An exposed strand edge flanked by hydrophobic side chains and several arginines poses a mixed chemical problem: a binder has to satisfy backbone hydrogen bonds, cover nonpolar surface and accommodate charge. The site here belonged to the ATPase domain of a terminase large subunit. All structures and binding effects below were predicted by computation, and none was measured.

Target: MITAVIAQTQYEAQQLAHHLGVETPLIFAAGCNPATFEGLRVERVFIHADTEIPEDLMSTIYGTALKTRPRGAPILRVWVRPVG

Starting minibinder, 93 residues: MPKPNLDIDDLPDLEELADLIVSLASKGGIPVIQRENATAEEVREFMDEMRRRFAARGYTVEGPSSLLPGAKLLDAVEEARRNGNAPFIVRRQ

Modelled complex:
Amino acid sequence: MITAVIAQTQYEAQQLAHHLGVETPLIFAAGCNPATFEGLRVERVFIHADTEIPEDLMSTIYGTALKTRPRGAPILRVWVRPVG
Amino acid sequence: MPKPNLDIDDLPDLEELADLIVSLASKGGIPVIQRENATAEEVREFMDEMRRRFAARGYTVEGPSSLLPGAKLLDAVEEARRNGNAPFIVRRQ
């Protein structure tokens, strides 16, 4: 299952993917170019906490998710306690 | 014949999602779920399906009541976000 993980920074997104146990995640920071999402077949999106995602990136994410599944691929915010 | 609100082809994904979230909770995390870009009915249906799956695994969901009218459900979710609060929290029973 193709899973994207988005956070404020790339490091935070990698940490979230690790905590979720996602295999081969696509890692994005909130400041990335929306074009990096175009053409991807993302089946699930996790957003770390209340990461502020610019409107143009968020719109691209929604459009990509709607193409992947009949009811839209799930886009979920997940809050996690840091684990050492 | 009942008209399901969730696509039957999505059920395996919901099982995997429940496993992922429960795994996070078992590691000492405080997993919180919020579905983006969904109508009030879609949020209610999603959370009802997830509640059943979490309950089967020994977990509960704390958050706005699924009995709220649709507009009030979305308002409660958004208000929690604006205040920095988690709209739906998954905890071990």

In the starting model, binder Val32, Gln34 and Glu36, along and just past the strand, paired backbones with target Trp79, Arg77 and Ile75. The binder's first helix lay against target His19, Arg44, Phe46 and Leu76. Each round mutated the best design so far, called the template.

Round 1 assessed Q34H+E36G+F46L; the binder was predicted to underperform the template. Binder Gln34 and Glu36 had paired with the target strand, Glu36 also formed a salt bridge with target Arg77, and Phe46 in the binder's second helix touched target Leu76. No reliable pose emerged, but glycine could not have kept that bridge.

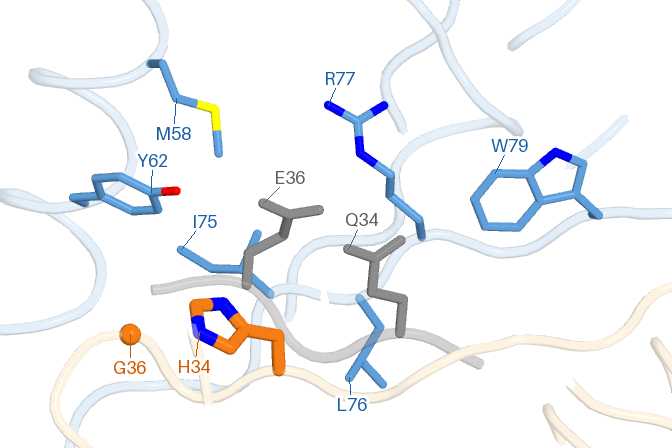
E36G and Q34H overlaid on the earlier pose near target Ile75, Arg77 and Trp79, with old side chains gray, new ones orange and target residues blue. Each close-up shows one of several predicted models, with close polar atoms joined by dashes; some don't hold up in repeat predictions, and the text doesn't count them.

In round 2, due to L20Y+E45L+R81Q, the predicted interaction was undermined. On the binder's helices, Leu20 had rested against target Phe46, Arg81 sat beside the like-charged target Arg77, and Glu45 had no steady partner. The variant could not be placed reliably, leaving the cause open.

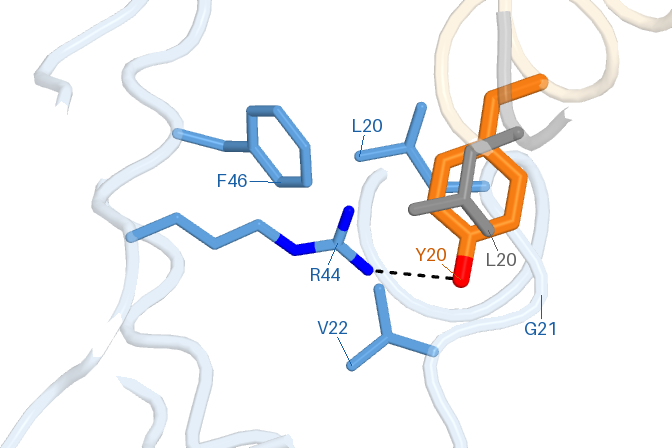
L20Y beside target Leu20, Arg44 and Phe46.

For round 3, the prediction was that L6E+D13W+I30F left binding about unchanged. In the binder's opening loop, position 6 lost a faint contact with target Arg71, while Trp13 gained packing against target Pro74. On the binder's strand, Phe30 only grazed target Arg81, where isoleucine had packed, and binder Glu16 lost its salt bridge to target Arg44. Gains and losses may have cancelled.

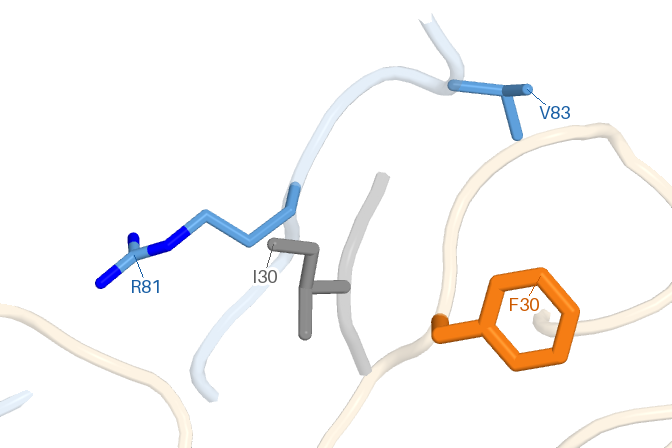
I30F near target Arg81 and Val83.

Round 4 assessed K27R; the modelled binder performed like the template. The first-helix lysine had brushed target His19, whereas arginine donated a hydrogen bond to the backbone of target His18. Elsewhere, packing increased on target Trp79 and was lost on target Tyr62, with no net advantage.

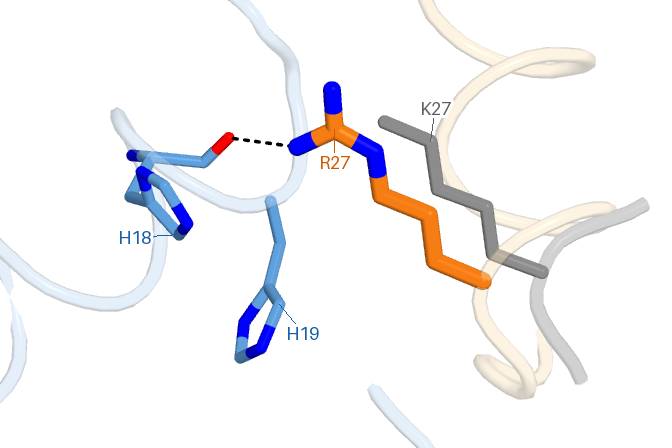
K27R with target His18 and His19.

With L6V+D13F+L24F in round 5, the predicted interaction was about as strong as before. Binder Leu6 and Asp13 had been marginal loop contacts, while Leu24 in the first helix lay against target His19 and Val80. Without a trustworthy pose, this was weak evidence that phenylalanine fitted there.

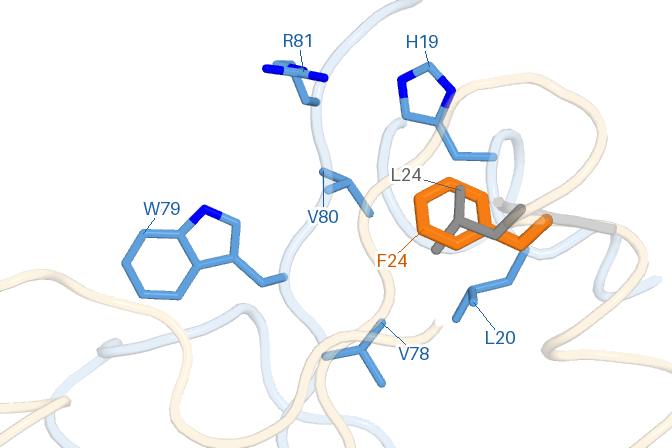
L24F among target His19, Leu20 and Val80.

For round 6, the estimate was that D13E+L24Q+V32Y+R35I weakened binding. Besides a conservative loop change, these mutations altered the binder's packing partners for target His19 and Val80 (Leu24), Trp79 (Val32) and Leu76 (Arg35). A polar group at position 24 may have been costly, but no dependable pose confirmed it.

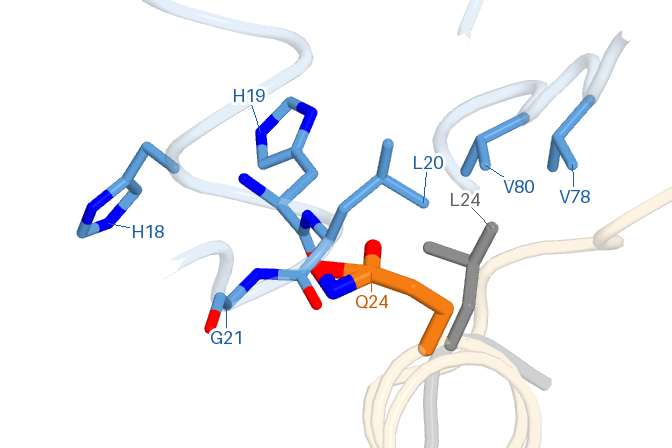
L24Q near target His19, Leu20, Val78 and Val80.

Round 7 assessed A76L; the binder was predicted to match the template. This third-helix alanine had no persistent target contact. The variant's placement was uncertain, so nothing showed that the larger side chain had found a partner.

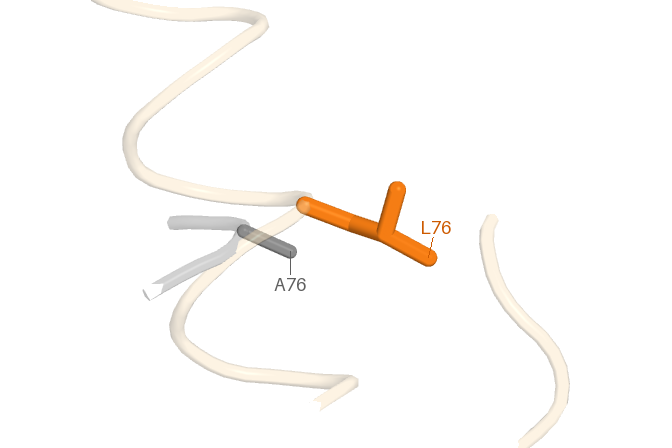
A76L, with no target residue close enough to be drawn.

After N5K+I33V+E36P in round 8, computed binding was essentially undisturbed. The backbone of binder Asn5 had bonded to target Arg71, and binder Ile33 had skimmed target Leu76 and Arg77. Proline removed both the charge and the backbone NH of binder Glu36, so the old contacts did not explain the tie, and no new pose was credible.

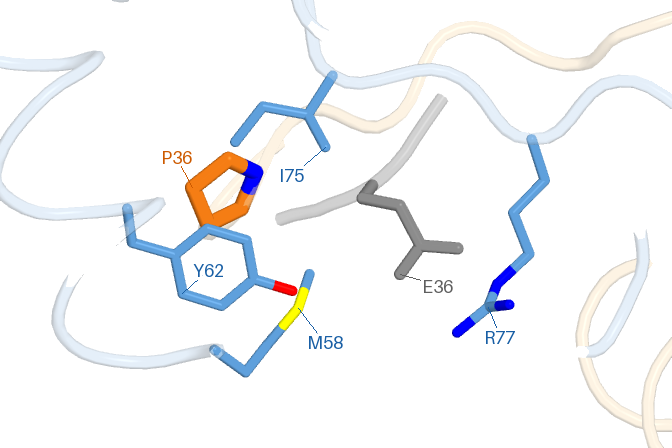
E36P overlaid on the earlier pose near target Tyr62, Ile75 and Arg77.

For round 9, the prediction was that L6Y+L20E+E36R+N37W weakened binding. The mutations enlarged binder loop residues near target Arg71 and Tyr62, put a charge where leucine had met target Phe46, and reversed the charge facing target Arg77. Either charge change could have hurt, though the pose was unresolved. The starting design remained the template.

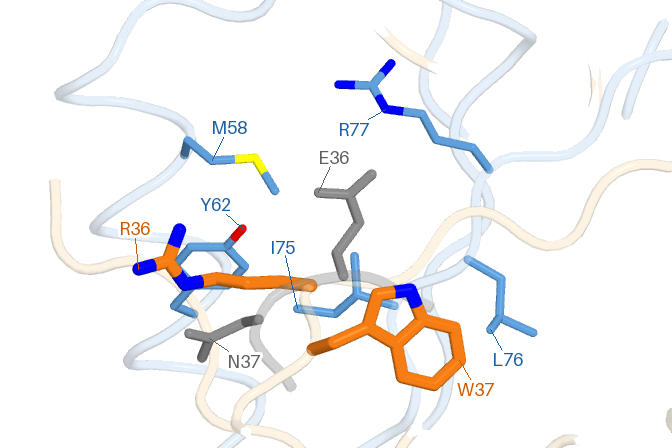
E36R and N37W overlaid on the earlier pose near target Met58, Tyr62 and Arg77.

Round 10 assessed D7T+D10E+L20Q+E79R; the binder was predicted to outperform the template by a wide margin. In the binder's loop, Glu10 packed against target Arg71 and Gly72 as position 7 withdrew from Arg71. Binder Gln20 kept target Phe46 and added target Leu20, while binder Ser23, Leu24 and Lys27 gained contacts with target His19 or Leu20. Binder Arg79 had no steady partner, and Glu16 lost its salt bridge. Glutamine may have let the first helix settle better, but no mutation was isolated. All four were carried forward.

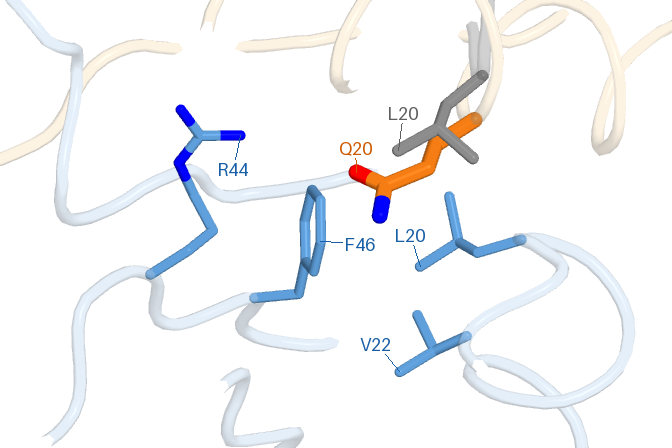
L20Q among target Leu20, Val22, Arg44 and Phe46.

In round 11, due to V32T+E36Y+E45G, the predicted interaction was severely undermined. The pose shifted, and binder positions 32 and 36 lost their backbone bonds to target Trp79 and Ile75. Tyrosine reached target Met58 and Tyr62 but traded the salt bridge with target Arg77 for a hydrogen bond. Broken strand pairing was a plausible cause, and glycine may also have loosened the binder's second helix.

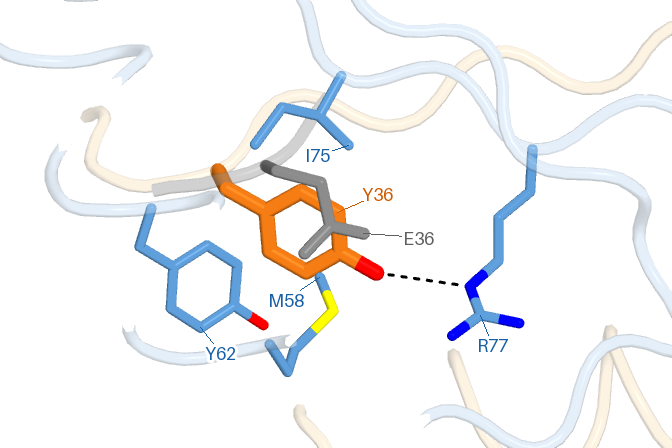
E36Y near target Met58, Tyr62, Ile75 and Arg77, with the old binder overlaid on the new pose.

For round 12, the estimate was that Q34T alone greatly weakened binding. Binder Gln34 had paired backbones with target Arg77 and lain against target Trp79. Threonine generally suits strands, so its shorter reach or branched shape seemed the likelier problem, although no reliable pose was available to check.

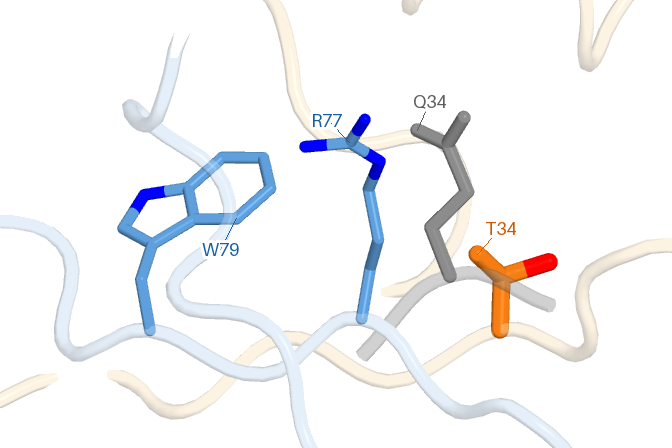
Q34T beside target Arg77 and Trp79.

Round 13 assessed P4D+L24E+G28I+I30W; the modelled binder fell far below the template. Binder Pro4 had no steady contact, but Leu24 had nestled among target Leu16, His19, Leu20 and Val80, an unpromising place for a carboxylate. Added bulk at binder positions 28 and 30, previously near target Val83, could also have interfered. The variant's pose was uncertain.

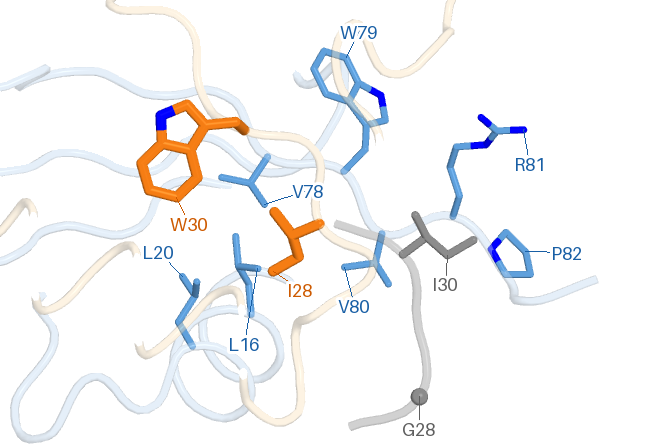
I30W and G28I overlaid on the earlier pose near target Trp79, Val80 and Arg81.

In round 14, due to L6V+E10R+Q20M, the computed interaction was badly undermined. Binder positions 6 and 10 both stopped packing against target Arg71, which the new arginine may have repelled. Methionine kept glutamine's partners and added target Arg44, yet the pose shifted and binder Ser23 and Lys27 lost their hold on target His19.

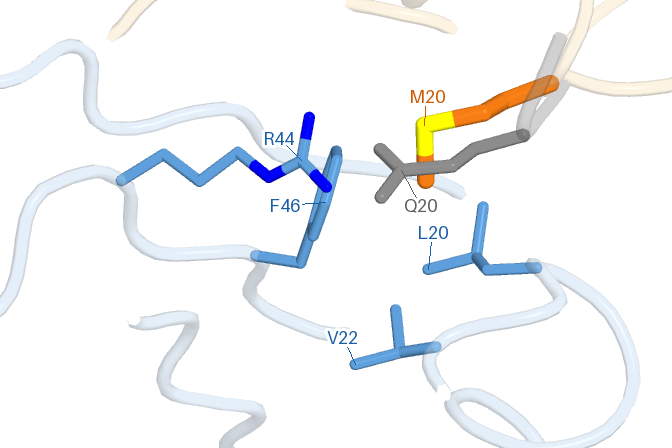
Q20M with target Leu20, Arg44 and Phe46.

For round 15, the prediction was that L17I+K27R+N83R strengthened binding. Arg83 in the binder's third helix formed a new salt bridge with target Asp50, despite lying near target Arg77. In the first helix, binder Ile17 kept target Arg44 but gave up Phe46 and Leu76, while binder Arg27 stayed against target His19. The bridge was a plausible contributor, since K27R alone had been neutral on the earlier template. All three mutations were kept.

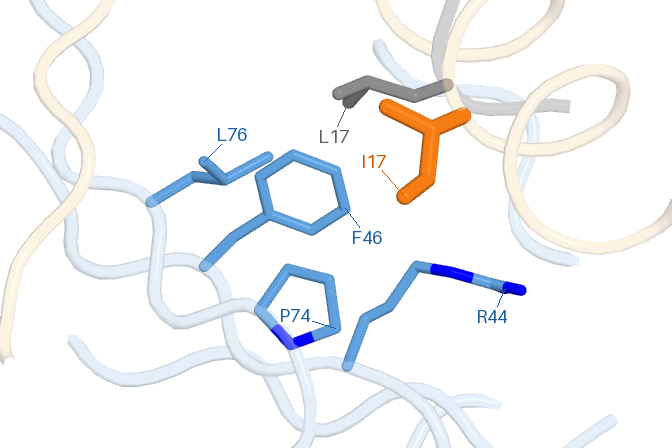
L17I near target Arg44, Phe46, Pro74 and Leu76.

Round 16 assessed P31A; the binder was predicted to outperform the template, and replaced it. Both proline and alanine only brushed target Trp79 and Val80, suggesting an indirect benefit from freeing the strand's backbone. Binder Ile21 and Leu24 gained packing on target Phe46 and Val78 respectively, and a backbone bond from binder Gly28 to target Arg81 appeared as one from Ile30 disappeared.

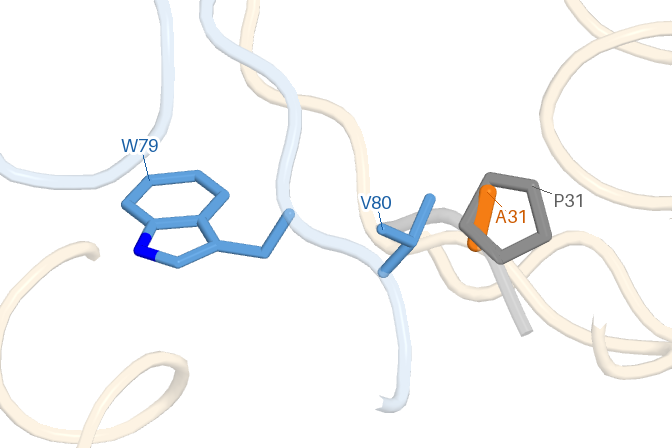
P31A beside target Trp79 and Val80.

In round 17, due to Q20L+R27K+R79E+R83N, the predicted interaction was sharply undermined. All four mutations restored starting residues. In the template, binder Arg79 and Arg83 both formed salt bridges with target Asp50, and both bridges vanished. Binder Leu20 and Lys27 still touched the target, but Ile21 and Ser23 lost packing. Lost charge pairing and poorer helix seating may both have mattered.

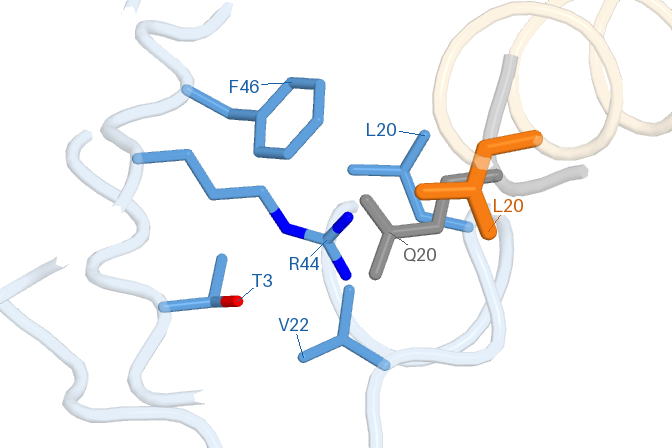
Q20L among target Leu20, Val22, Arg44 and Phe46.

For round 18, the estimate was that S23D+I30A+R35F greatly weakened binding. Binder Ser23 had bonded to the backbone of target His19, Ile30 had leaned on target Arg81, and Arg35 on target Pro74 and Leu76. Aspartate lacks serine's hydrogen-bond donor and alanine offers little packing, but without a firm pose these explanations stayed tentative.

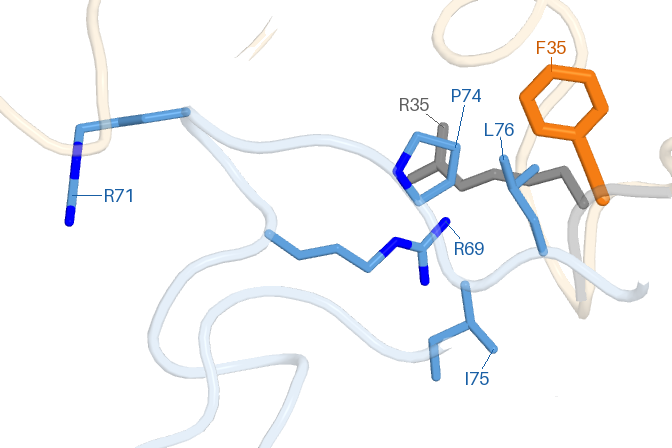
R35F near target Arg71, Pro74 and Leu76.

Round 19 assessed L11F+L24Y+R35Q; the binder was predicted to underperform the template heavily. Binder loop position 11 had no steady contact either way, and Gln35 kept target Leu76 but lost Pro74. Binder Tyr24 added contact with target Trp79 and a hydrogen bond to the backbone of target Val80, yet binder Ile21, Gly28 and Leu73 all lost contacts. The larger ring may have gained its own at its neighbors' expense.

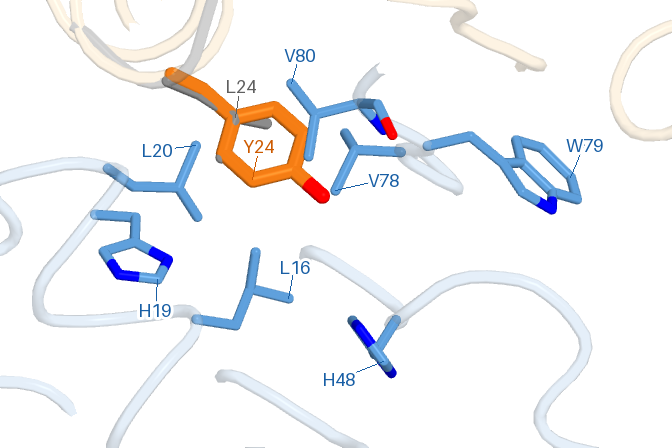
L24Y among target Leu16, His19, Leu20, Trp79 and Val80.

The best design overall came from round 16 and carried D7T+D10E+L17I+L20Q+K27R+P31A+E79R+N83R. It was predicted to bind far better than the start, with a confidently modelled interface.

Final sequence: MPKPNLTIDELPDLEEIADQIVSLASRGGIAVIQRENATAEEVREFMDEMRRRFAARGYTVEGPSSLLPGAKLLDAVERARRRGNAPFIVRRQ

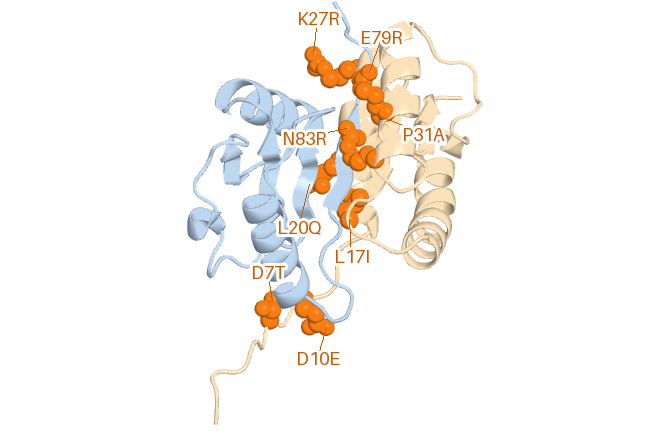
The final complex, with the target pale blue, the binder pale orange and side chains that differ from the start as orange spheres.

The predictions favored a binder that paired with the target's Ile75 to Trp79 strand through Val32, Gln34 and Glu36. Valine and glutamine also covered target Trp79, and the acid met target Arg77. The clearest single-mutation evidence was for glutamine over threonine at binder position 34 and alanine over proline at 31.

On the binder's first helix, the favored combination was leucine at 24 in the pocket of target Leu16, Leu20, Val78 and Val80, isoleucine at 21 and neutral glutamine at 20 against target Phe46, and hydrogen-bond donors at 23 and 27 for target His19. Around this core, binder Arg79 and Arg83 faced target Asp50, binder Glu16 met target Arg44, and binder Glu42 and Glu45 met target Arg71. These preferences rested mainly on grouped mutations and modelled contacts. With the same caution, the predictions argued against polar or charged replacements at binder position 24, tyrosine included, and against new local contacts that came at the cost of strand pairing or the seating of the first helix.